# Mutating a nanobody against a bacterial transposon-transfer assisting protein

The target is a bacterial transposon-transfer assisting protein: MNITFEERQLMSLYNTGTRVGLIAALEEMRGYLAADETELRELTDNAAAKLRRMSDAEYDALDLFPDFEKEDMDAE

The starting nanobody, numbered sequentially along its chain: QLQLVESGGGLVQAGGSMRLSCAASGSVIPVNMGWHRQAPGKQRELVAAIKLLRTSYDDSVKGRFTISRDNTKNTVYLQMNSLKVEDTAVYYCARLSFSTGEALYWGQGTQVTVSS

The two are predicted to dock like this:
């Protein structure tokens, strides 16, 4: 499953520690989007759809808070 | 509708520090948030923004101001250090459009006054 850099950032921002909790947080944030925020709505929907398709084990393997002090160049 | 409430403003001496807080009323904080300020007789200007995990600053505050986010408290902060009289303004928390960066709506504002 391919997770884009922006999807990974969005997941990291709203991460709750569980896959189901992350989906719920993204869906709540989606409810606050204005009508003209179509780009963010699409990004959010794509991220949530990917989270729904993955297993909890695949979710646990995601690196959702990379170490900022290194500024790792392999996150994409 | 998500509501934004600023706090932490007040009077401070030049060279001092102050932290502003912006509490969001929902269960989650928006992806793109910013702090604007409006000095008397001037236009409201963006001073700091946080979009996803990335921050940006107006040149006049770089190295002195830090925007941050605490998702567990649904709060965005503005840490202001090395304050100058020129920083005196009403500071507004704003939700920003993801695509354009324009303010979609504002809090009520909090007054910051820097005395020499």
């Amino acid at each position: 499953m391919n997770i884009t850099f922006e999807e990974r950032q969005l997941m990291s921002l709203y991460n709750t520690g569980t896959r189901v909790g992350l989906i719920a947080a993204l869906e709540e944030m989606r409810g606050y989007l204005a009508a003209d925020e179509t780009e963010l709505r699409e990004l959010t929907d794509n991220a949530a759809a990917k989270l729904r398709r993955m297993s909890d084990a695949e979710y646990d393997a995601l690196d959702l808070f990379p170490d900022f002090e290194k500024e790792d160049m392999d996150a994409e | 509708q998500l509501q934004l409430v600023e706090s932490g403003g007040g009077l401070v001496q030049a060279g001092g520090s102050m932290r502003l807080s912006c509490a969001a009323s929902g269960s989650v904080i928006p992806v793109n948030m910013g702090w604007h300020r409006q000095a008397p007789g001037k236009q409201r200007e963006l001073v700091a923004a946080i979009k996803l995990l990335r921050t940006s600053y107006d040149d006049s505050v770089k190295g002195r101001f830090t925007i941050s986010r605490d998702n567990t408290k649904n709060t965005v902060y503005l840490q202001m250090n090395s304050l100058k009289v020129e920083d005196t303004a009403v500071y507004y928390c704003a939700r920003l459009s993801f695509s354009t960066g324009e303010a979609l709506y504002w809090g009520q504002g909090t007054q910051v006054t820097v005395s020499s």

Every structure and effect on binding here is computed rather than measured, and reflects how a structure prediction model judges the interface.

1. Val28Ile, in the nanobody's CDR1 loop, ranks about the same as the starting design, which remains the parent. Valine rests against the target's Tyr14, Glu28, Met29 and Tyr32, and isoleucine meets the same residues. This largely hydrophobic patch seems to have room for an extra carbon without rewarding it.

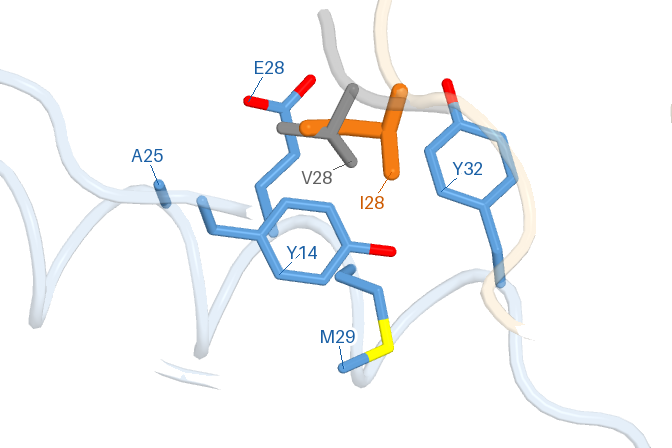
Val28Ile near target Tyr14, Glu28, Met29 and Tyr32, with the old side chain in gray, the new one in orange and the target's residues in blue. In every panel, a dashed line is a polar contact in that particular model; the description keeps to bonds found in a majority of the models.

2. Val28Thr/Ile29Asn makes two CDR1 residues more polar and leaves predicted binding about level, so the parent stays. The pose shifts, and Thr28 only grazes target Met29 and Tyr32. Ile29 makes a backbone hydrogen bond to target Tyr14, whereas Asn29 leans on target Met29 instead. The binder's Ser27 also loses its hydrogen bond to target Glu28. CDR1 can apparently sit in more than one way at little cost.

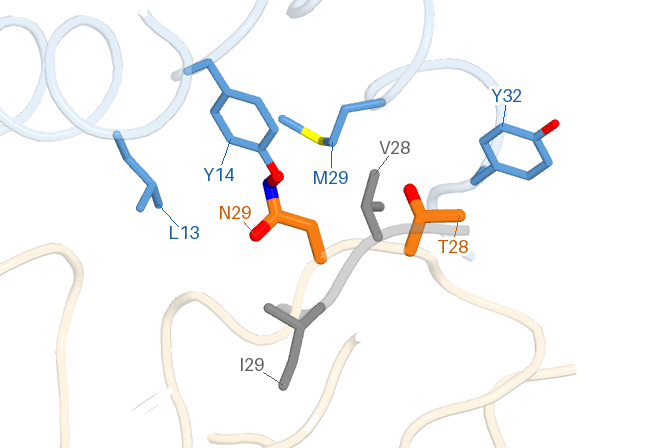
Val28Thr/Ile29Asn near target Tyr14, Met29 and Tyr32, with the parent overlaid on the new pose.

3. Val31Trp, further along CDR1, is predicted to bind more weakly and is dropped. The parent's valine nestles against target Tyr14 and Leu40, while the mutant cannot be placed on the target with confidence. Tryptophan is hydrophobic too, so the likely problem is fitting its large double ring into a space suited to valine.

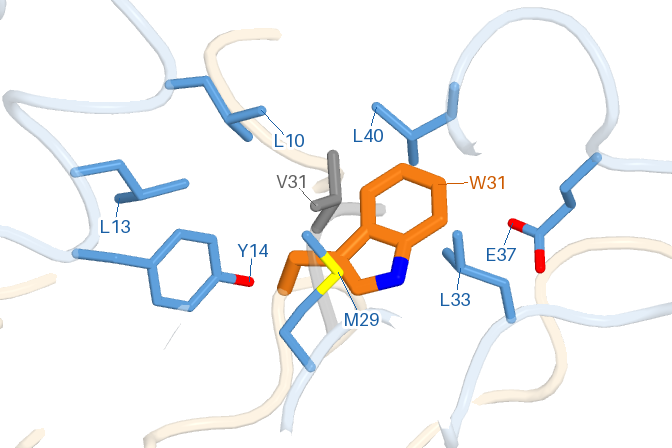
Val31Trp among target Leu13, Tyr14, Met29 and Leu40.

4. Val31Trp/Leu52Thr pairs that tryptophan with a CDR2 mutation and ranks lower than the parent. The binder's Leu52 normally lies against target Gln9 and Leu10, and threonine offers them less nonpolar surface. No reliable pose emerges. Since Val31Trp is unfavorable alone, this mutant says little about the threonine.

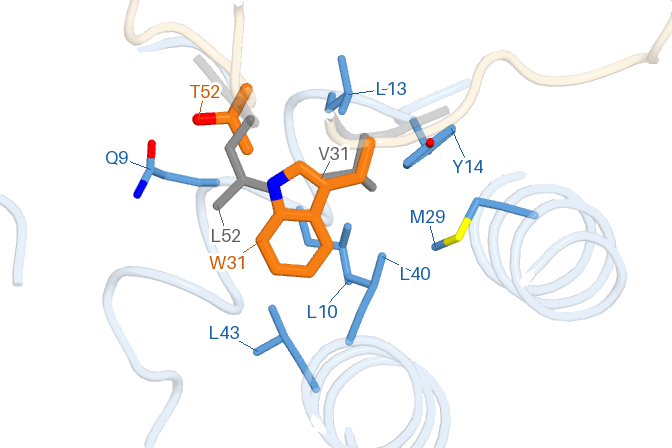
Val31Trp/Leu52Thr overlaid on the parent's pose, near target Gln9, Leu10, Tyr14 and Leu40.

5. Val28Thr/Arg54Ser is predicted to bind more tightly and becomes the parent. In CDR2, the long Arg54 only brushes target Gln9, while the short serine forms a hydrogen bond with it. Of valine's partners on the target, Thr28 keeps only Tyr32. The pose shifts, and Arg95 in CDR3 gains a salt bridge to target Asp36 and packing against Glu37. Hydrogen bonds from the binder's Ser27, Ile29 and Asn71 are lost. The serine is a plausible source of the gain, but neither mutation is tested alone.

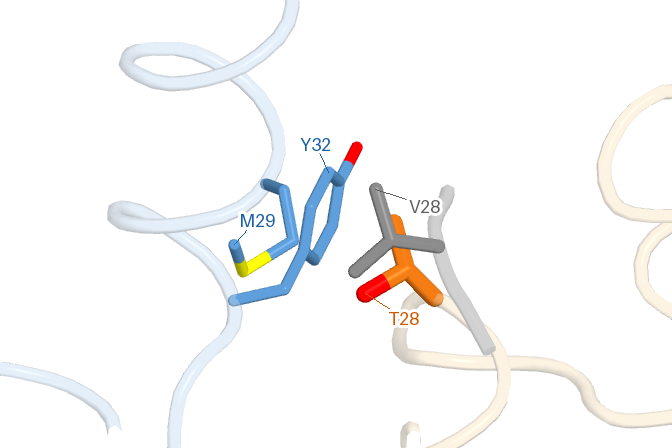
Val28Thr beside target Met29 and Tyr32, with the earlier binder overlaid on the new pose.

6. Leu53Phe/Thr55Glu, both in CDR2, is expected to be a far weaker binder and is set aside. The parent's Leu53 touches target Gln9 and Leu13 and makes a backbone hydrogen bond to Gln9, while Thr55 has no consistent partner. The mutant has no dependable pose. The rigid ring may fit poorly, or the added negative charge may be unwelcome on this acidic target.

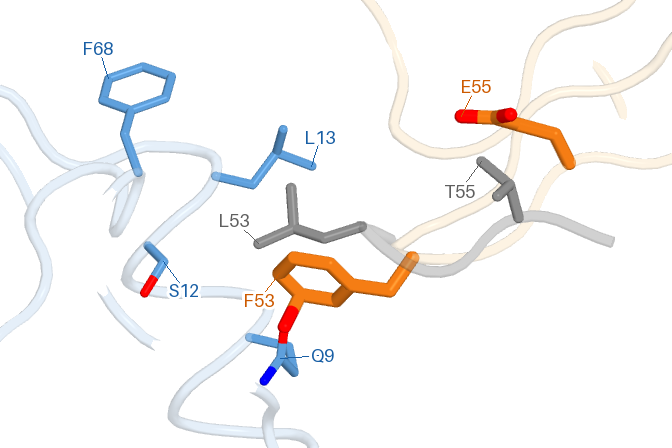
Leu53Phe/Thr55Glu with target Gln9, Ser12, Leu13 and Phe68.

7. With Leu53Gly/Ser54Arg, predicted binding is much weaker, and the parent stands. Glycine removes the side chain that meets target Gln9 and Leu13, and arginine replaces the serine that hydrogen bonds to Gln9. The mutant's placement is uncertain. The starting design manages with Arg54, which casts suspicion on the glycine, through lost packing or a floppier loop, though the effects are not separated.

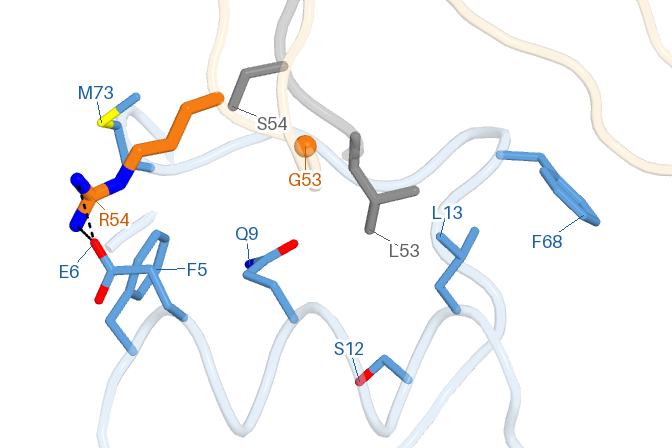
Leu53Gly/Ser54Arg near target Phe5, Glu6, Gln9 and Leu13.

8. Ser27Phe/Leu53Gln ranks lower and is not kept. In CDR1, Phe27 contacts target Tyr32 just as serine does. In CDR2, Gln53 stays against target Gln9 but gives up leucine's backbone hydrogen bond and its contact with target Leu13. The binder's Ile29 re-engages target Tyr14, while Arg95 loses its salt bridge to target Asp36 and its packing on Glu37. A polar residue at 53 may be the liability, although Phe27 could contribute.

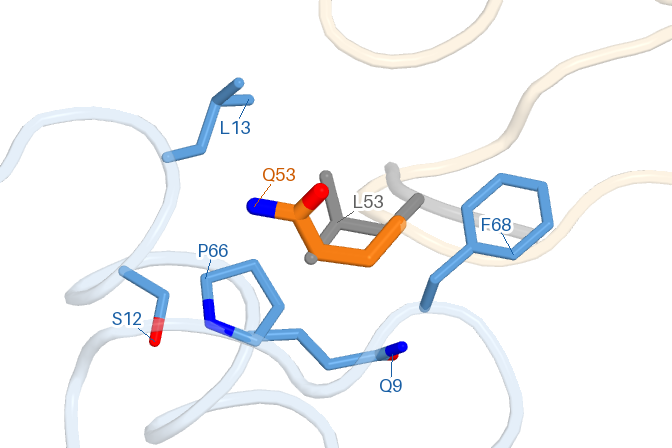
Leu53Gln with target Gln9, Ser12, Leu13, Pro66 and Phe68.

9. Val31Ile adds a single carbon in CDR1 and is predicted to bind more weakly, so valine stays. In this parent, valine touches target Leu13, Tyr14 and Leu40. Isoleucine trades Leu13 for Met29, and the binder's Phe98 loses contact with target Glu39. Together with the tryptophan result, this suggests a snug site where even slight extra bulk disturbs the fit.

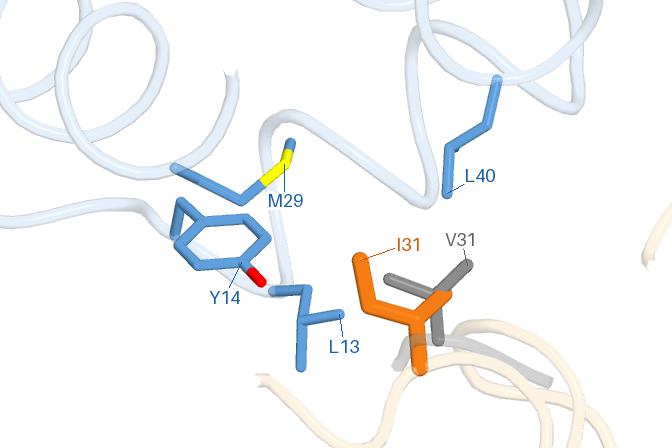
Val31Ile among target Leu13, Tyr14, Met29 and Leu40.

10. Thr28Leu/Leu52Val ranks far below the parent. Thr28 sits against target Tyr32 and Leu52 spans target Glu6, Gln9 and Leu10, but neither replacement can be located reliably. Position 28 has already tolerated isoleucine, so the likelier cause is the shorter, beta-branched valine at 52 fitting poorly against the target helix. The pair of mutations cannot prove that.

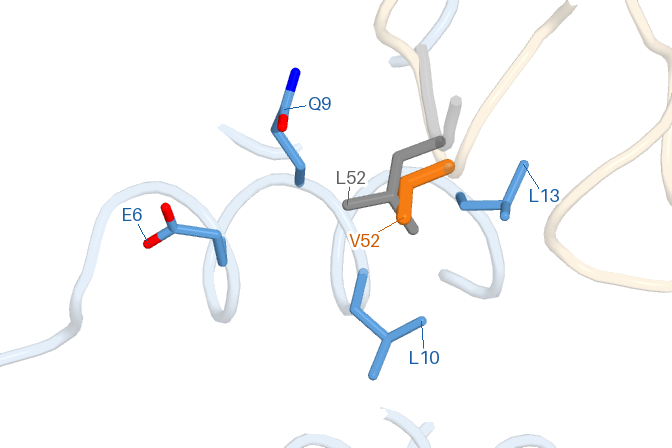
Leu52Val beside target Glu6, Gln9, Leu10 and Leu13.

11. Val31Lys/Leu52Asn is expected to be a much weaker binder and is discarded. It puts a charge where the binder's valine meets target Leu13, Tyr14 and Leu40, and an amide where its leucine meets target Glu6, Gln9 and Leu10. No convincing pose results. Either group would probably have to shed water against nonpolar surface with little in return.

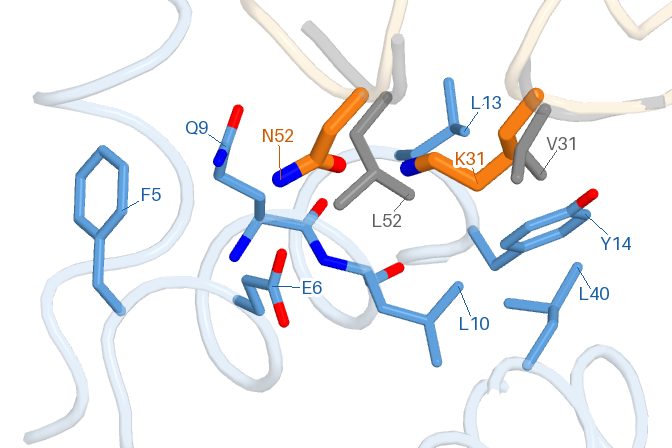
Val31Lys/Leu52Asn overlaid on the parent's pose, near target Gln9, Leu10, Leu13, Tyr14 and Leu40.

12. For Ile29Arg, in CDR1, predicted binding is weaker, and the parent is unchanged. Isoleucine hardly reaches target Tyr14, whereas arginine lies against it and makes a backbone hydrogen bond. But the pose shifts: the binder's Leu52 loses target Glu6, and Leu53, while picking up target Phe5, loses Leu13 and its hydrogen bond to Gln9. The cost in CDR2 seems to outweigh the local gain.

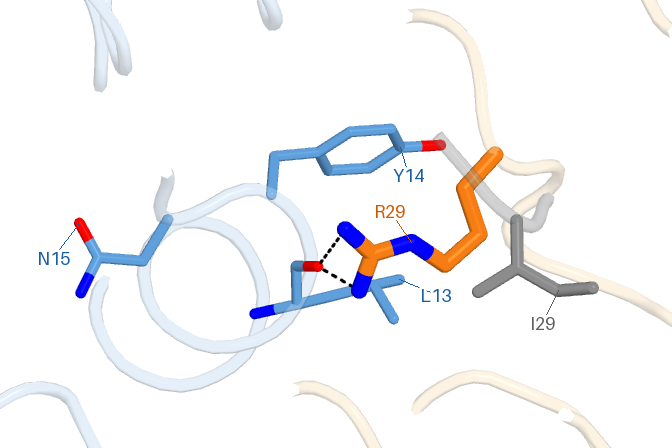
Ile29Arg near target Leu13, Tyr14 and Asn15, with the parent overlaid on the new pose.

13. Ile29Asn/Ser97His is expected to be a stronger binder, and both mutations carry forward. Asn29 makes a backbone hydrogen bond to target Tyr14. In CDR3, where Ser97 has no lasting contact, histidine hydrogen bonds to target Asp36 and packs against Asp36 and Glu37. As the pose shifts, the binder's Asn71, Phe98 and Ser99 gain hydrogen bonds to target Leu13, Glu37 and Glu39, respectively. Arg95 gives up its Asp36 salt bridge and Glu37 packing, and Phe98 leaves target Leu43. A ring that can donate hydrogen bonds plausibly suits this acidic stretch, though the gain belongs to the pair.

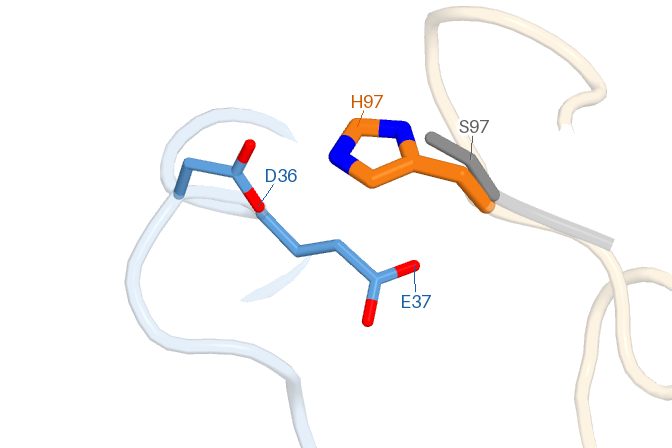
Ser97His beside target Asp36 and Glu37, with the earlier binder overlaid on the new pose.

14. Leu52Ser is predicted to bind far more weakly, so leucine stays. The small, polar serine replaces a side chain that covers target Glu6, Gln9 and Leu10, and the nanobody no longer docks with confidence. This mutant isolates position 52 and supports what the earlier pairs could only suggest: leucine's reach and hydrophobic surface appear to anchor CDR2.

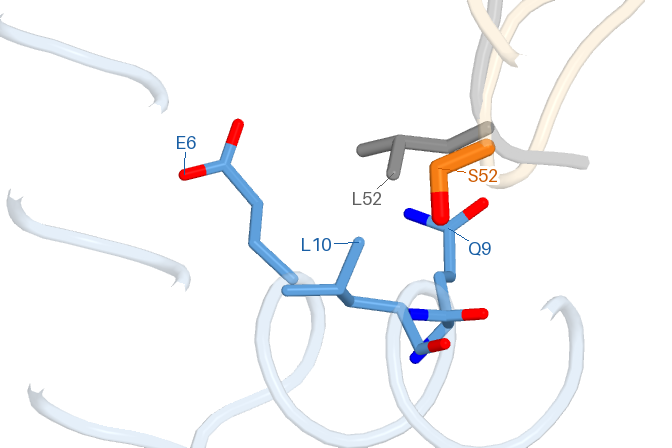
Leu52Ser overlaid on the parent's pose, with target Glu6, Gln9 and Leu10.

15. Asn29Met/Pro30Phe, both in CDR1, ranks about level with the parent and is not adopted. Met29 preserves the backbone hydrogen bond to target Tyr14, an interaction that needs no particular side chain. Pro30 only skims Tyr14, while Phe30 settles against target Tyr32. That new aromatic contact brings no clear net benefit, and the contacts do not show why.

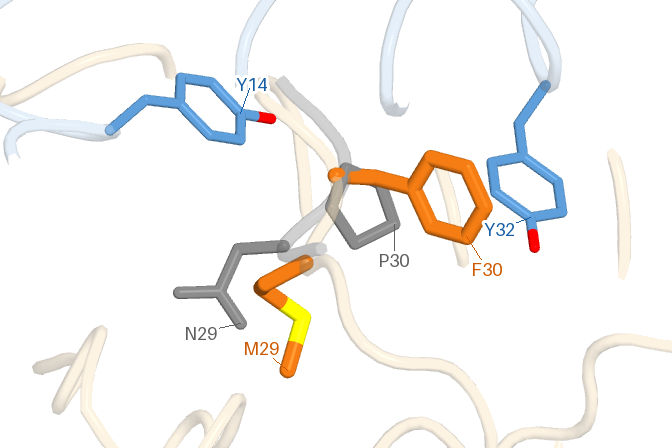
Asn29Met/Pro30Phe with target Tyr14 and Tyr32.

16. Thr28Tyr/Lys51Arg ranks higher and takes over as the parent. Threonine is by now only in glancing contact with target Tyr14, Glu28 and Met29, whereas tyrosine packs against Met29 and Tyr32. Position 51, in CDR2, has no steady target contact with either side chain. The binder's Val31 gains target Leu13, and Leu53 gains target Phe5 and Glu6 while losing its hydrogen bond to Gln9. Fuller packing at 28 is a reasonable explanation, but an indirect effect of Arg51 remains possible.

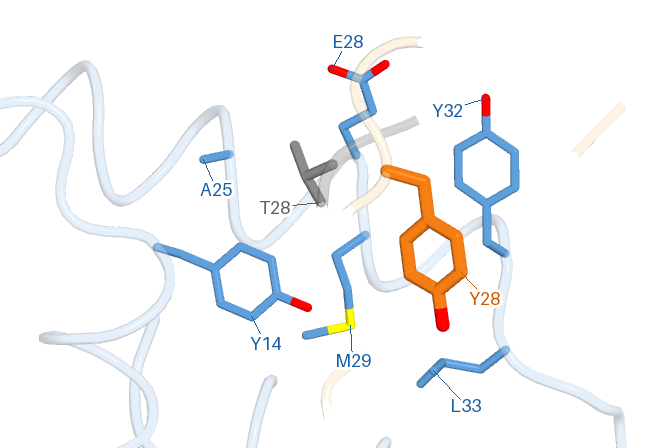
Thr28Tyr near target Tyr14, Glu28, Met29 and Tyr32.

17. Leu53Asp makes predicted binding far weaker and is rejected. The binder's leucine lies across target Phe5, Glu6 and Gln9, and with aspartate there is no trustworthy pose. The mutation probably does double damage, removing hydrophobic contact with Phe5 and placing a negative charge beside Glu6.

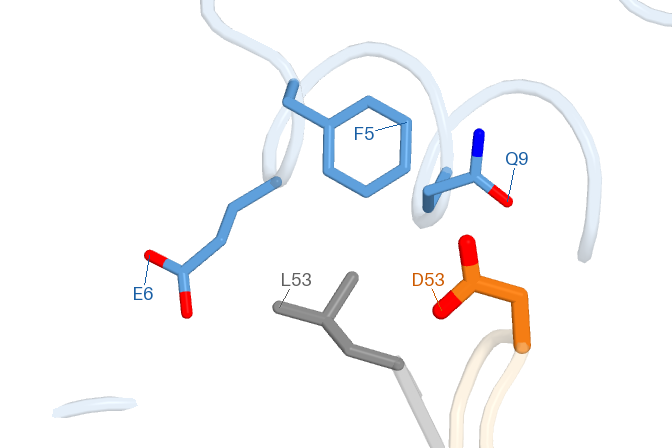
Leu53Asp overlaid on the parent's pose, with target Phe5, Glu6 and Gln9.

18. Tyr28Pro is predicted to bind more tightly and is kept. Proline holds tyrosine's contacts with target Met29 and Tyr32 and adds target Glu28. Next door, the binder's Ser27 exchanges its hydrogen bond to Glu28 for packing on Tyr32. A large side chain is evidently unnecessary here. Proline's compact ring may fit the helix surface better, or steady CDR1 by restricting its backbone.

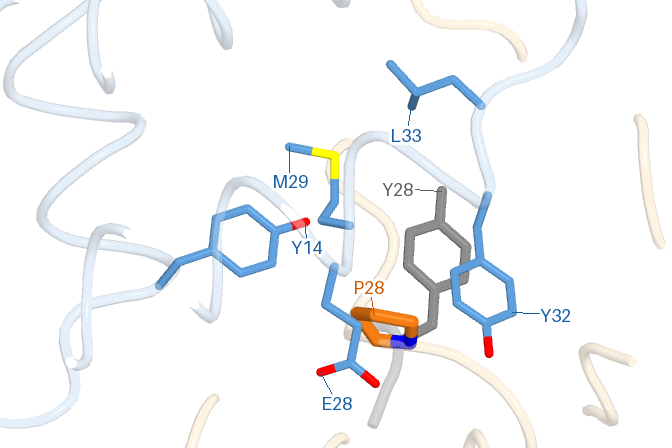
Tyr28Pro near target Tyr14, Glu28, Met29 and Tyr32.

The best design carries Val28Pro/Ile29Asn/Lys51Arg/Arg54Ser/Ser97His relative to the start. It ranks far higher than the starting nanobody, and its interface is predicted with confidence.

Its sequence: QLQLVESGGGLVQAGGSMRLSCAASGSPNPVNMGWHRQAPGKQRELVAAIRLLSTSYDDSVKGRFTISRDNTKNTVYLQMNSLKVEDTAVYYCARLHFSTGEALYWGQGTQVTVSS

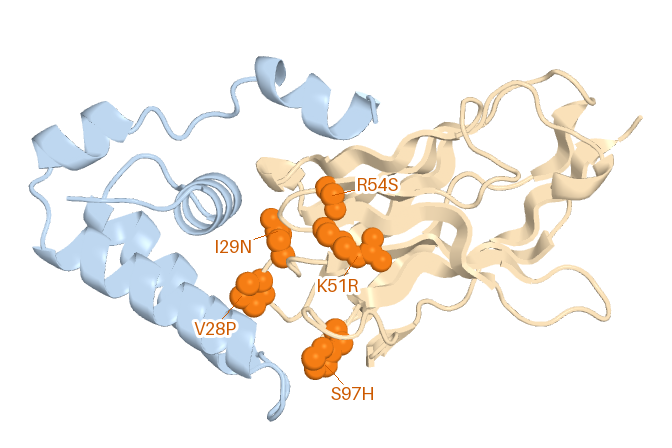
The final complex, with the target in pale blue, the nanobody in pale orange and the side chains that differ from the start as orange spheres.

The predictions favor a binder with a closely fitted hydrophobic center. Its Val31 sits against target Leu13, Tyr14 and Leu40, with framework Arg69 also touching Leu13. Its Leu52 and Leu53 cover the target helix at Phe5, Glu6, Gln9 and Leu10. Every mutant that alters position 31, 52 or 53 ranks lower than its parent, so valine and the two leucines are the choices to keep.

Around that center there is more freedom. Binder position 28 accepts several side chains and does best with proline against target Glu28, Met29 and Tyr32, while position 29 contributes a backbone hydrogen bond to target Tyr14. In CDR3, the favored design meets the acidic stretch with positive charge and hydrogen bond donors: Arg95 pairs with target Glu37, His97 with Asp36 and Ser99 with Glu39, while Phe98 packs on Glu39 and Leu40. In CDR2, Thr55 adds a hydrogen bond to target Asp74. Arg51 and Ser54 arrive alongside other mutations, so their own value is unresolved.

The predictions argue against extra bulk at 31, a small polar residue at 52 and a negative charge at 53. They also suggest avoiding mutations that win a local contact in CDR1 at the expense of the two CDR2 leucines.